# A nanobody against the hydrophobic strands of a glycosylhydrolase

One tyrosine on the target meets all three binding loops of the starting nanobody. It sits on a strand, among aromatic and aliphatic side chains, in a family 43 glycosylhydrolase from Arenibacter (the sequence may cover just one domain). Every structure and every effect on binding described here is computed rather than measured.

Target sequence: MLLYKGTYYLTYCSIKSVRMVTSNDLIHWSKPKTILKTNKFDPESPSLIFYKNTFYLFVCAWEDDWDGTDIQGAYTHKAYVYNSNDLSDFGTDNEKEITVLNSHAPEIFQGEDGQWYISSVEWPYRGVSIDKLTWEVQR

Starting nanobody, a VHH of 117 residues: QVQLVESGGGLVQPGGSLRLSCAASRSIDDAFLSGWYRQAPGKERESVASHFVFGPTIYADSVKGRFTISRDNAKNTVYLQMNSLKPEDTAVYYCTTLLAGERRLSWGQGTQVTVSS

Here is the predicted structure of the unmutated complex.
Amino acid sequence: MLLYKGTYYLTYCSIKSVRMVTSNDLIHWSKPKTILKTNKFDPESPSLIFYKNTFYLFVCAWEDDWDGTDIQGAYTHKAYVYNSNDLSDFGTDNEKEITVLNSHAPEIFQGEDGQWYISSVEWPYRGVSIDKLTWEVQR
Amino acid sequence: QVQLVESGGGLVQPGGSLRLSCAASRSIDDAFLSGWYRQAPGKERESVASHFVFGPTIYADSVKGRFTISRDNAKNTVYLQMNSLKPEDTAVYYCTTLLAGERRLSWGQGTQVTVSS
Repeated sequence: MLLYKGTYYLTYCSIKSVRMVTSNDLIHWSKPKTILKTNKFDPESPSLIFYKNTFYLFVCAWEDDWDGTDIQGAYTHKAYVYNSNDLSDFGTDNEKEITVLNSHAPEIFQGEDGQWYISSVEWPYRGVSIDKLTWEVQR
Repeated sequence: QVQLVESGGGLVQPGGSLRLSCAASRSIDDAFLSGWYRQAPGKERESVASHFVFGPTIYADSVKGRFTISRDNAKNTVYLQMNSLKPEDTAVYYCTTLLAGERRLSWGQGTQVTVSS
């Protein structure tokens, strides 16, 4: 979740898309808006970041051949990174893609104190459960 | 645009080490991303290591624990320390950066790393 100019921006994944809702009070939320659409994979674990007048979106990717029967499916360990000057539009497919990482994207958020935090979970066979979080304070 | 020049590649035996350097033509202090990619013959280019301005460094699974990215901001230089090298690490290695406000990565010309007995 991103706090930007007094508004909270929450991103979440849907089929072939990342959606966003906004709030000024964390109680009342806007209608969902699709901010990224991709035909190549199902996005997961979206992170939204603001840095020096540009917004960046990170997503993890699941590819279509995952069958759901075990963890050896289409999980590619790829993360996609996009940039935009408009929080409501990260484009379709690779229009605003800046790179692809050969790793799981970290979940990144800004705390109430205004500092940036990361959390990481190594999915599966990599050993780290959801209750093991690494916190880094960034100035 | 920033210009990037890689150096430090070469031939090394399996198990050996190399340190790659990437000199930038201007300050990279405000870069959102500084990173290393590689491309082996007949394969797609892949990310190896990425350092983001917010702190974390992300490594490809195939190099975790063996490779370390670092920066020297005073010299406008990004490094890749490569230890325990394997024949599978043979590739052209490219330095990349994304300065704040830029929409596309800047790329160096690449440096060859060959791991062979």

Numbering runs sequentially along each chain and follows no antibody scheme. The tyrosine is target Y51, touched by binder D30 and F32 in CDR1, V53 in CDR2 and A100 in CDR3. Each round mutates the baseline, the best binder so far, and is compared with it.

## CDR2 and CDR3 across the strands

Round 1 combines F54I and I58V in CDR2 with L98V in CDR3. Beforehand, binder F54 lies against target I49, F58 and I108, binder I58 against target L101 and P106, and binder L98 against target I98. Predicted affinity increases, and all three mutations enter the baseline.

The new I54 keeps target I49 and reaches W116, L133 and W135. Binder V58 keeps the same partners, while V98 only grazes target I98. Binder V53 now meets target W135 and forms a backbone-to-backbone hydrogen bond with target E136. Binder E46 gains a bond to target N102 as binder S47 loses some, and binder D30 loses its bond to target Y51. Smaller side chains may let CDR2 settle more closely, but this round cannot divide the credit.

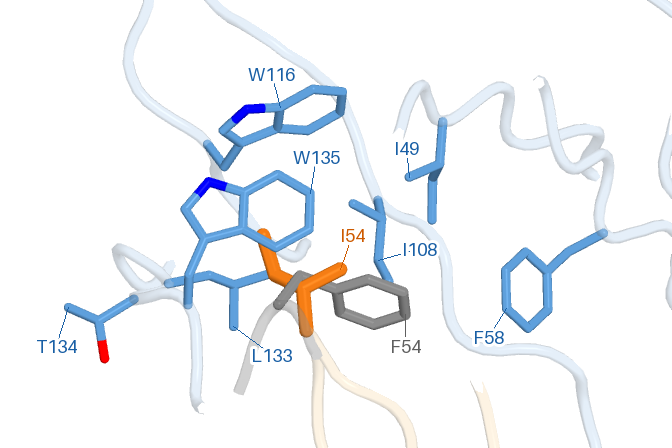
F54I near target I49, F58, W116, L133 and W135, with the old side chain gray, the new one orange and target residues blue. Only one of the repeated predictions is pictured each time, with dashes for its possible hydrogen bonds; the text follows the consensus of the predictions, so the two can differ.

Round 2 tries E102Q in CDR3, where the glutamate's backbone hydrogen-bonds to target N83. Predicted affinity holds about level, and the baseline stays. Glutamine makes the same backbone bond, which suggests that the charge matters little.

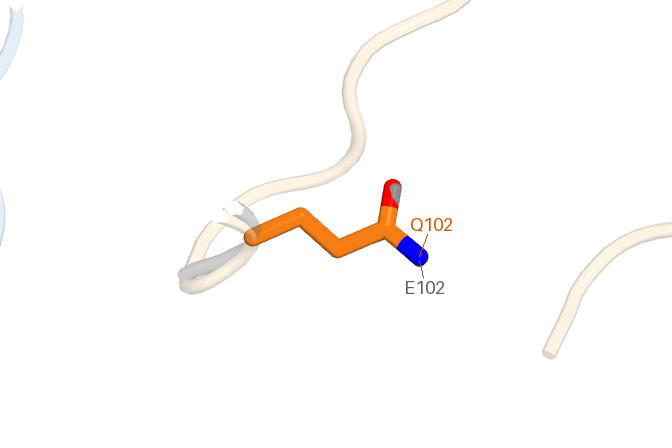
E102Q, with no target residue near enough to be drawn.

Round 3 makes G55M in CDR2, at a glycine that just brushes target I108 and L133. Predicted affinity decreases sharply, so glycine stays. Methionine reaches target F58, P106 and I108, but binder V53 loses target W135 and E136, and binder I54 loses target L133. The added bulk probably shifts the loop, gaining contacts at its neighbours' expense.

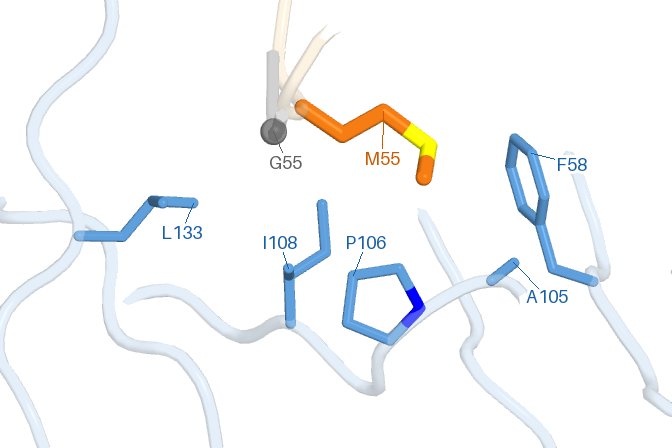
G55M beside target F58, P106, I108 and L133.

Round 4 applies V98L, returning to leucine where valine only grazes target I98. The result is a large decrease in predicted affinity, and valine is kept. Leucine presses against target I98, and binder D30 regains its bond to target Y51. However, binder Y37 loses a hydrogen bond to the target V100 backbone, and binder V53 loses target W135 and E136. The smaller residue seems to let the rest of the interface seat properly.

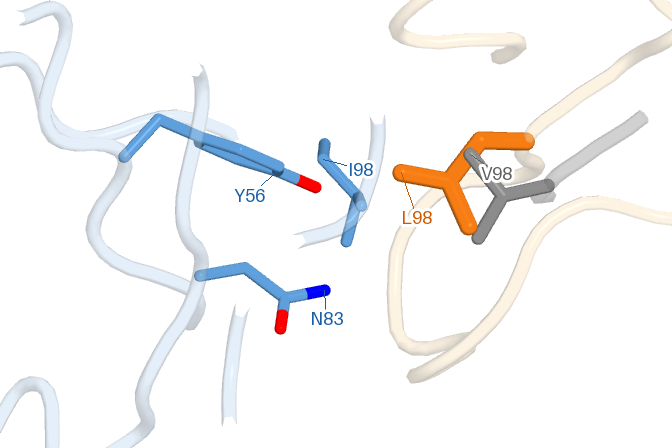
V98L with target Y56, N83 and I98.

Round 5 brings V58D in CDR2 together with G101R and L105F in CDR3. The valine rests on target L101 and P106, the glycine skims target T54 and Y56, and the leucine contacts target I98. Predicted affinity decreases greatly, and none is kept. No reliable bound arrangement emerges, so there are no new contacts to read. Aspartate against a nonpolar patch is a plausible cost, though any of the three could be responsible.

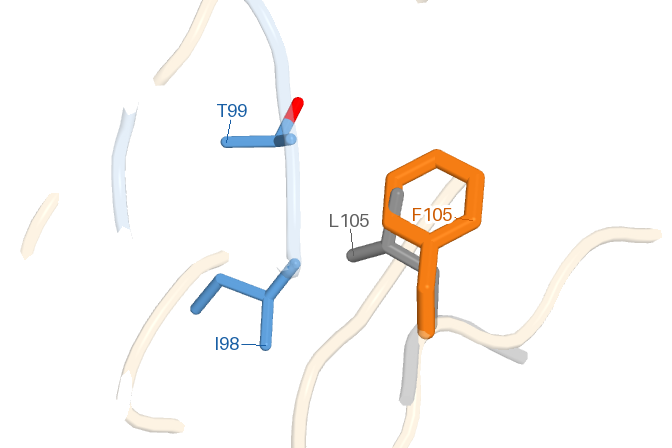
L105F laid onto the earlier design's pose, near target I98 and T99.

## The aromatic cluster and its nonpolar neighbours

Round 6 tests F32L in CDR1, where the ring sits among target Y51, Y56 and F58. A steep decrease in predicted affinity follows, and phenylalanine stays. The variant cannot be placed on the target with confidence. Leucine is also hydrophobic, so this cluster probably needs the size or flat face of a ring.

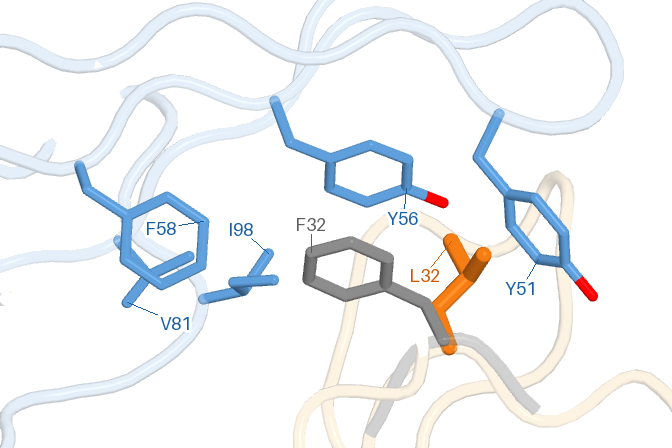
F32L overlaid on the earlier design's pose, among target Y51, Y56 and F58.

Round 7 makes I54F, returning to phenylalanine where isoleucine touches target I49, W116, L133 and W135. Predicted affinity decreases, leaving the baseline as it is. The ring trades target W116 for I108, while binder V53 loses target W135 and E136 and binder P56 loses target P106. A compact, branched side chain appears to fit this pocket with less disturbance to CDR2.

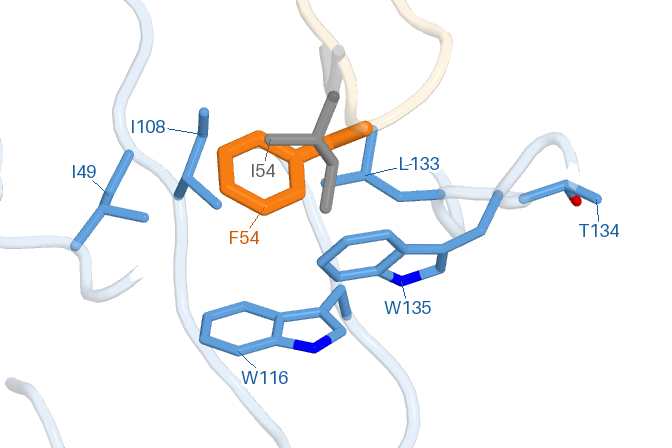
I54F among target I49, I108, W116, L133 and W135.

Round 8 introduces L105G in CDR3, at the leucine lying against target I98. Predicted affinity decreases markedly, and leucine remains. Glycine makes no lasting contact. Binder F52 picks up target V81 and binder R103 picks up target K96, but binder E46 loses target N102 and binder V53 again loses target W135 and E136. The leucine may brace the binder's orientation, and glycine may also loosen the loop.

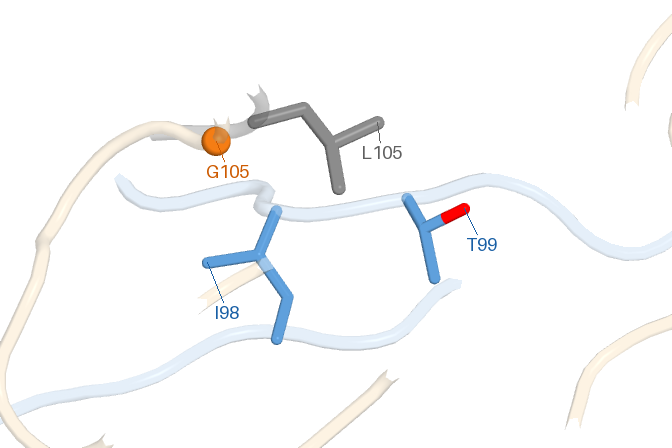
L105G beside target I98 and T99.

## The patch around target P106

Round 9 changes CDR2 with P56V, where proline contacts target P106 and I118. Predicted affinity increases, and valine joins the baseline. It keeps both partners and adds target I108 and L133. Binder I54 also reaches target I108, and binder S47 bonds to the backbone of target N102. Valine's branched side chain likely fills this nonpolar patch more fully than the proline ring.

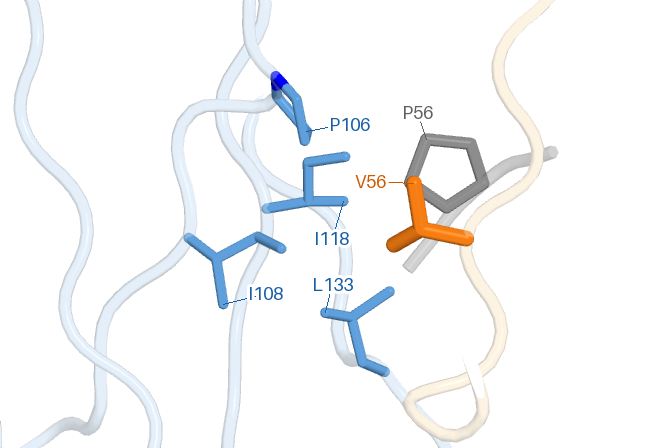
P56V with target P106, I108, I118 and L133.

Round 10 tries V58I, at the valine resting on target L101 and P106. There is no appreciable change in predicted affinity, so valine stays. Isoleucine touches the same residues, although binder V56 loses target P106. Either side chain seems adequate, suggesting that I58V contributes little in round 1.

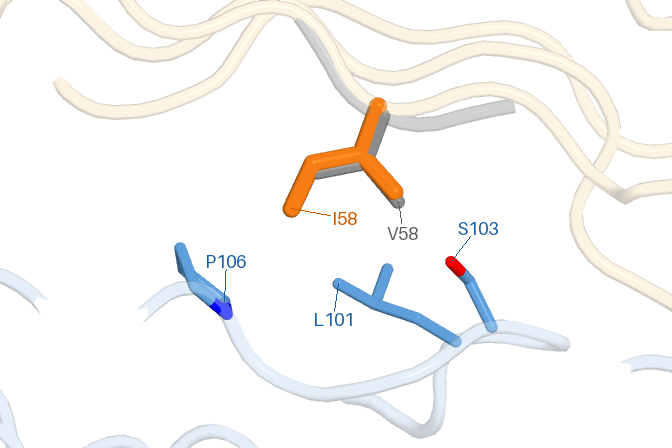
V58I near target L101, S103 and P106.

## The target's loops and the contacts beside them

Round 11 makes R103Q in CDR3, where arginine hydrogen-bonds to target N83 and leans on K96. Predicted affinity is essentially unchanged, and arginine is retained. Glutamine only skims target N83 and I98. Meanwhile, binder D29 gains a salt bridge with target R139, binder D30 a backbone bond to target Y51, and binder F32 contact with target I98. Gains and losses may roughly cancel.

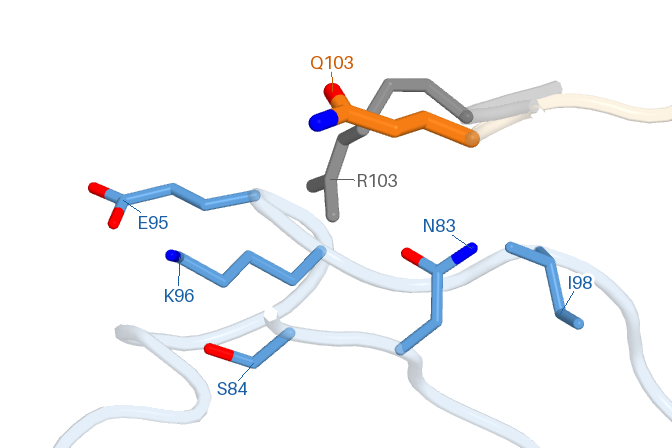
R103Q near target N83, E95, K96 and I98.

Round 12 puts D29Y into CDR1, where aspartate has only glancing contact with target Y51, Q138 and R139. An increase in predicted affinity makes this the baseline. Tyrosine lies against target V137. Binder D30 gains a backbone bond to target Y51 and a salt bridge with K52, and the backbone of binder S47 bonds to target N102, although binder H51 loses its bond to target E136. The ring plausibly covers nonpolar surface and helps position its neighbour.

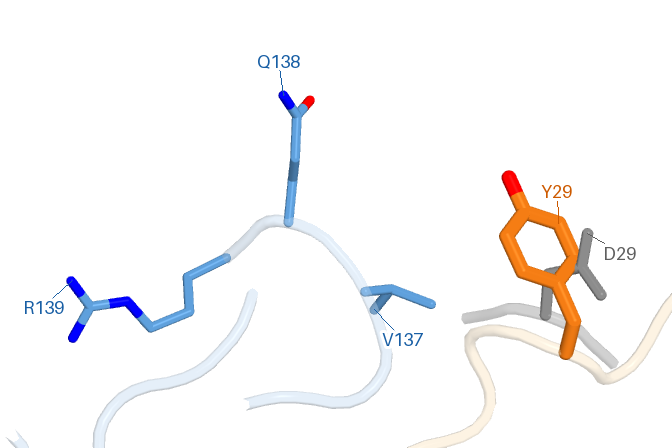
D29Y beside target V137, Q138 and R139.

Round 13 tests Y59D in CDR2, at a tyrosine that brushes target N102 and S103. Predicted affinity hardly moves, and the mutation is not kept. The aspartate's backbone bonds to target S103, and binder S47 adds a bond to target N102. Such bonds may do little more than replace those made with water.

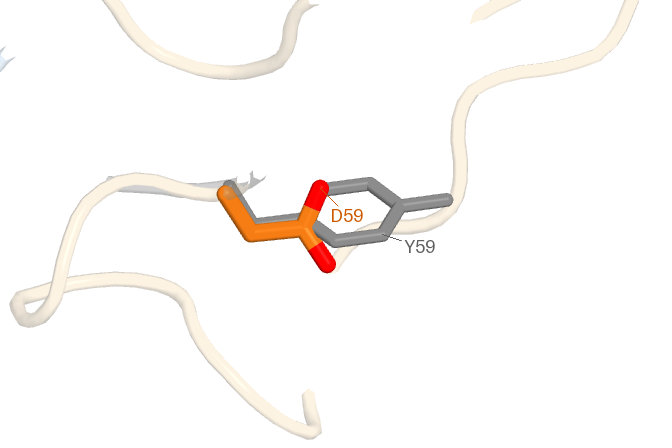
Y59D, with no target residue within drawing distance.

Round 14 combines F32L, E102D and L105V. The phenylalanine contacts target Y51, Y56, F58 and I98, the glutamate's backbone bonds to target N83, and the leucine now only grazes target I98 and T99. Predicted affinity decreases sharply, and the baseline stands. The variant has no dependable pose. F32L does the same alone in round 6 and may be explanation enough, while the effects of the other two remain unknown.

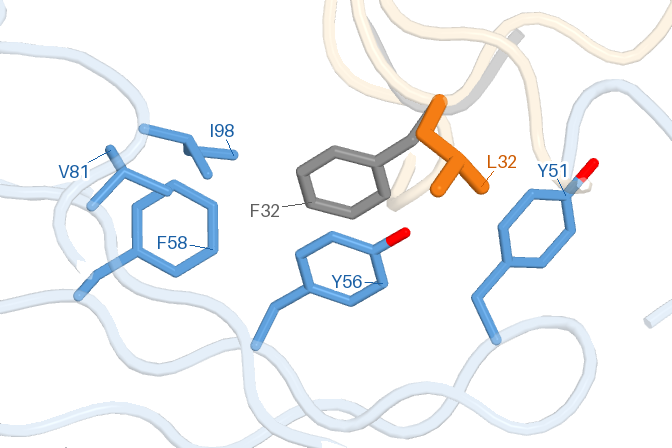
F32L laid onto the earlier design's pose, with target Y51, Y56, F58 and I98.

Round 15 spans the three loops with D30T, F52S and R103F. Binder D30 bonds to target Y51, pairs with K52 and touches V137. Binder F52 lies on target F58 and L101, and binder R103 bonds to the target E95 backbone and leans on K96. Predicted affinity shows a large decrease, and none is carried forward. Without a trustworthy pose, contacts cannot explain it. Losing the ring or the salt bridge could be costly, but neither is tested alone.

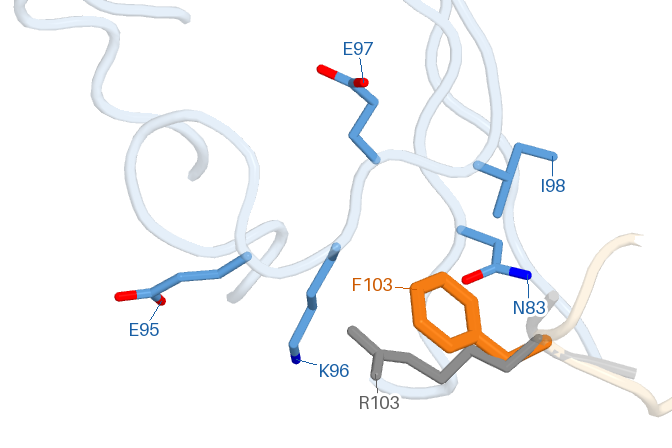
R103F overlaid on the earlier design's pose, near target N83, E95 and K96.

## What this target wants from a binder

The best design comes from round 12 and carries D29Y, F54I, P56V, I58V and L98V. Its predicted affinity is far above the start's, and its interface is modelled with confidence.

Final sequence: QVQLVESGGGLVQPGGSLRLSCAASRSIYDAFLSGWYRQAPGKERESVASHFVIGVTVYADSVKGRFTISRDNAKNTVYLQMNSLKPEDTAVYYCTTVLAGERRLSWGQGTQVTVSS

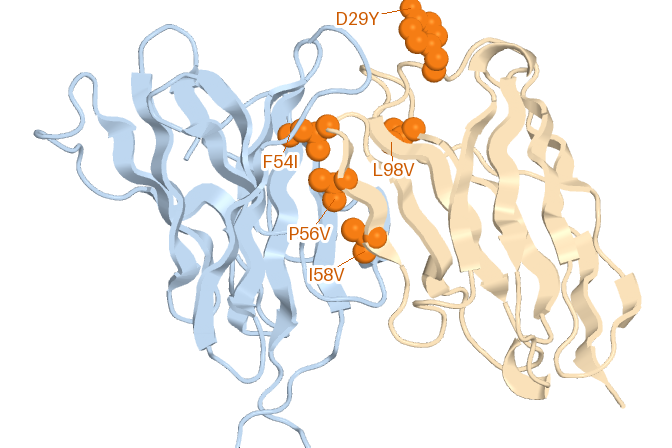
The whole final complex, with the target pale blue, the binder pale orange and side chains that differ from the start as orange spheres.

The predictions favor a hydrophobic core with carefully sized side chains. On the binder, that means an aromatic ring at 32 for target Y51, Y56 and F58, and branched aliphatic residues at 54 and 56, with glycine between them, for the surface around target I108 and L133. Binder position 58 accepts valine or isoleucine, 98 prefers valine to leucine, and 105 prefers leucine to glycine. Binder F52 also lies in this core, though its contribution is not isolated.

At the rim, the predictions favor tyrosine at binder 29 against target V137, and they tolerate glutamine at binder 102 or 103 and aspartate at 59. They argue against leucine at binder 32 and extra bulk at 54, 55 or 98. Every variant with decreased predicted affinity and a readable pose loses the hold of binder V53 on target W135 and E136, so a new local contact is best judged by whether that hold survives.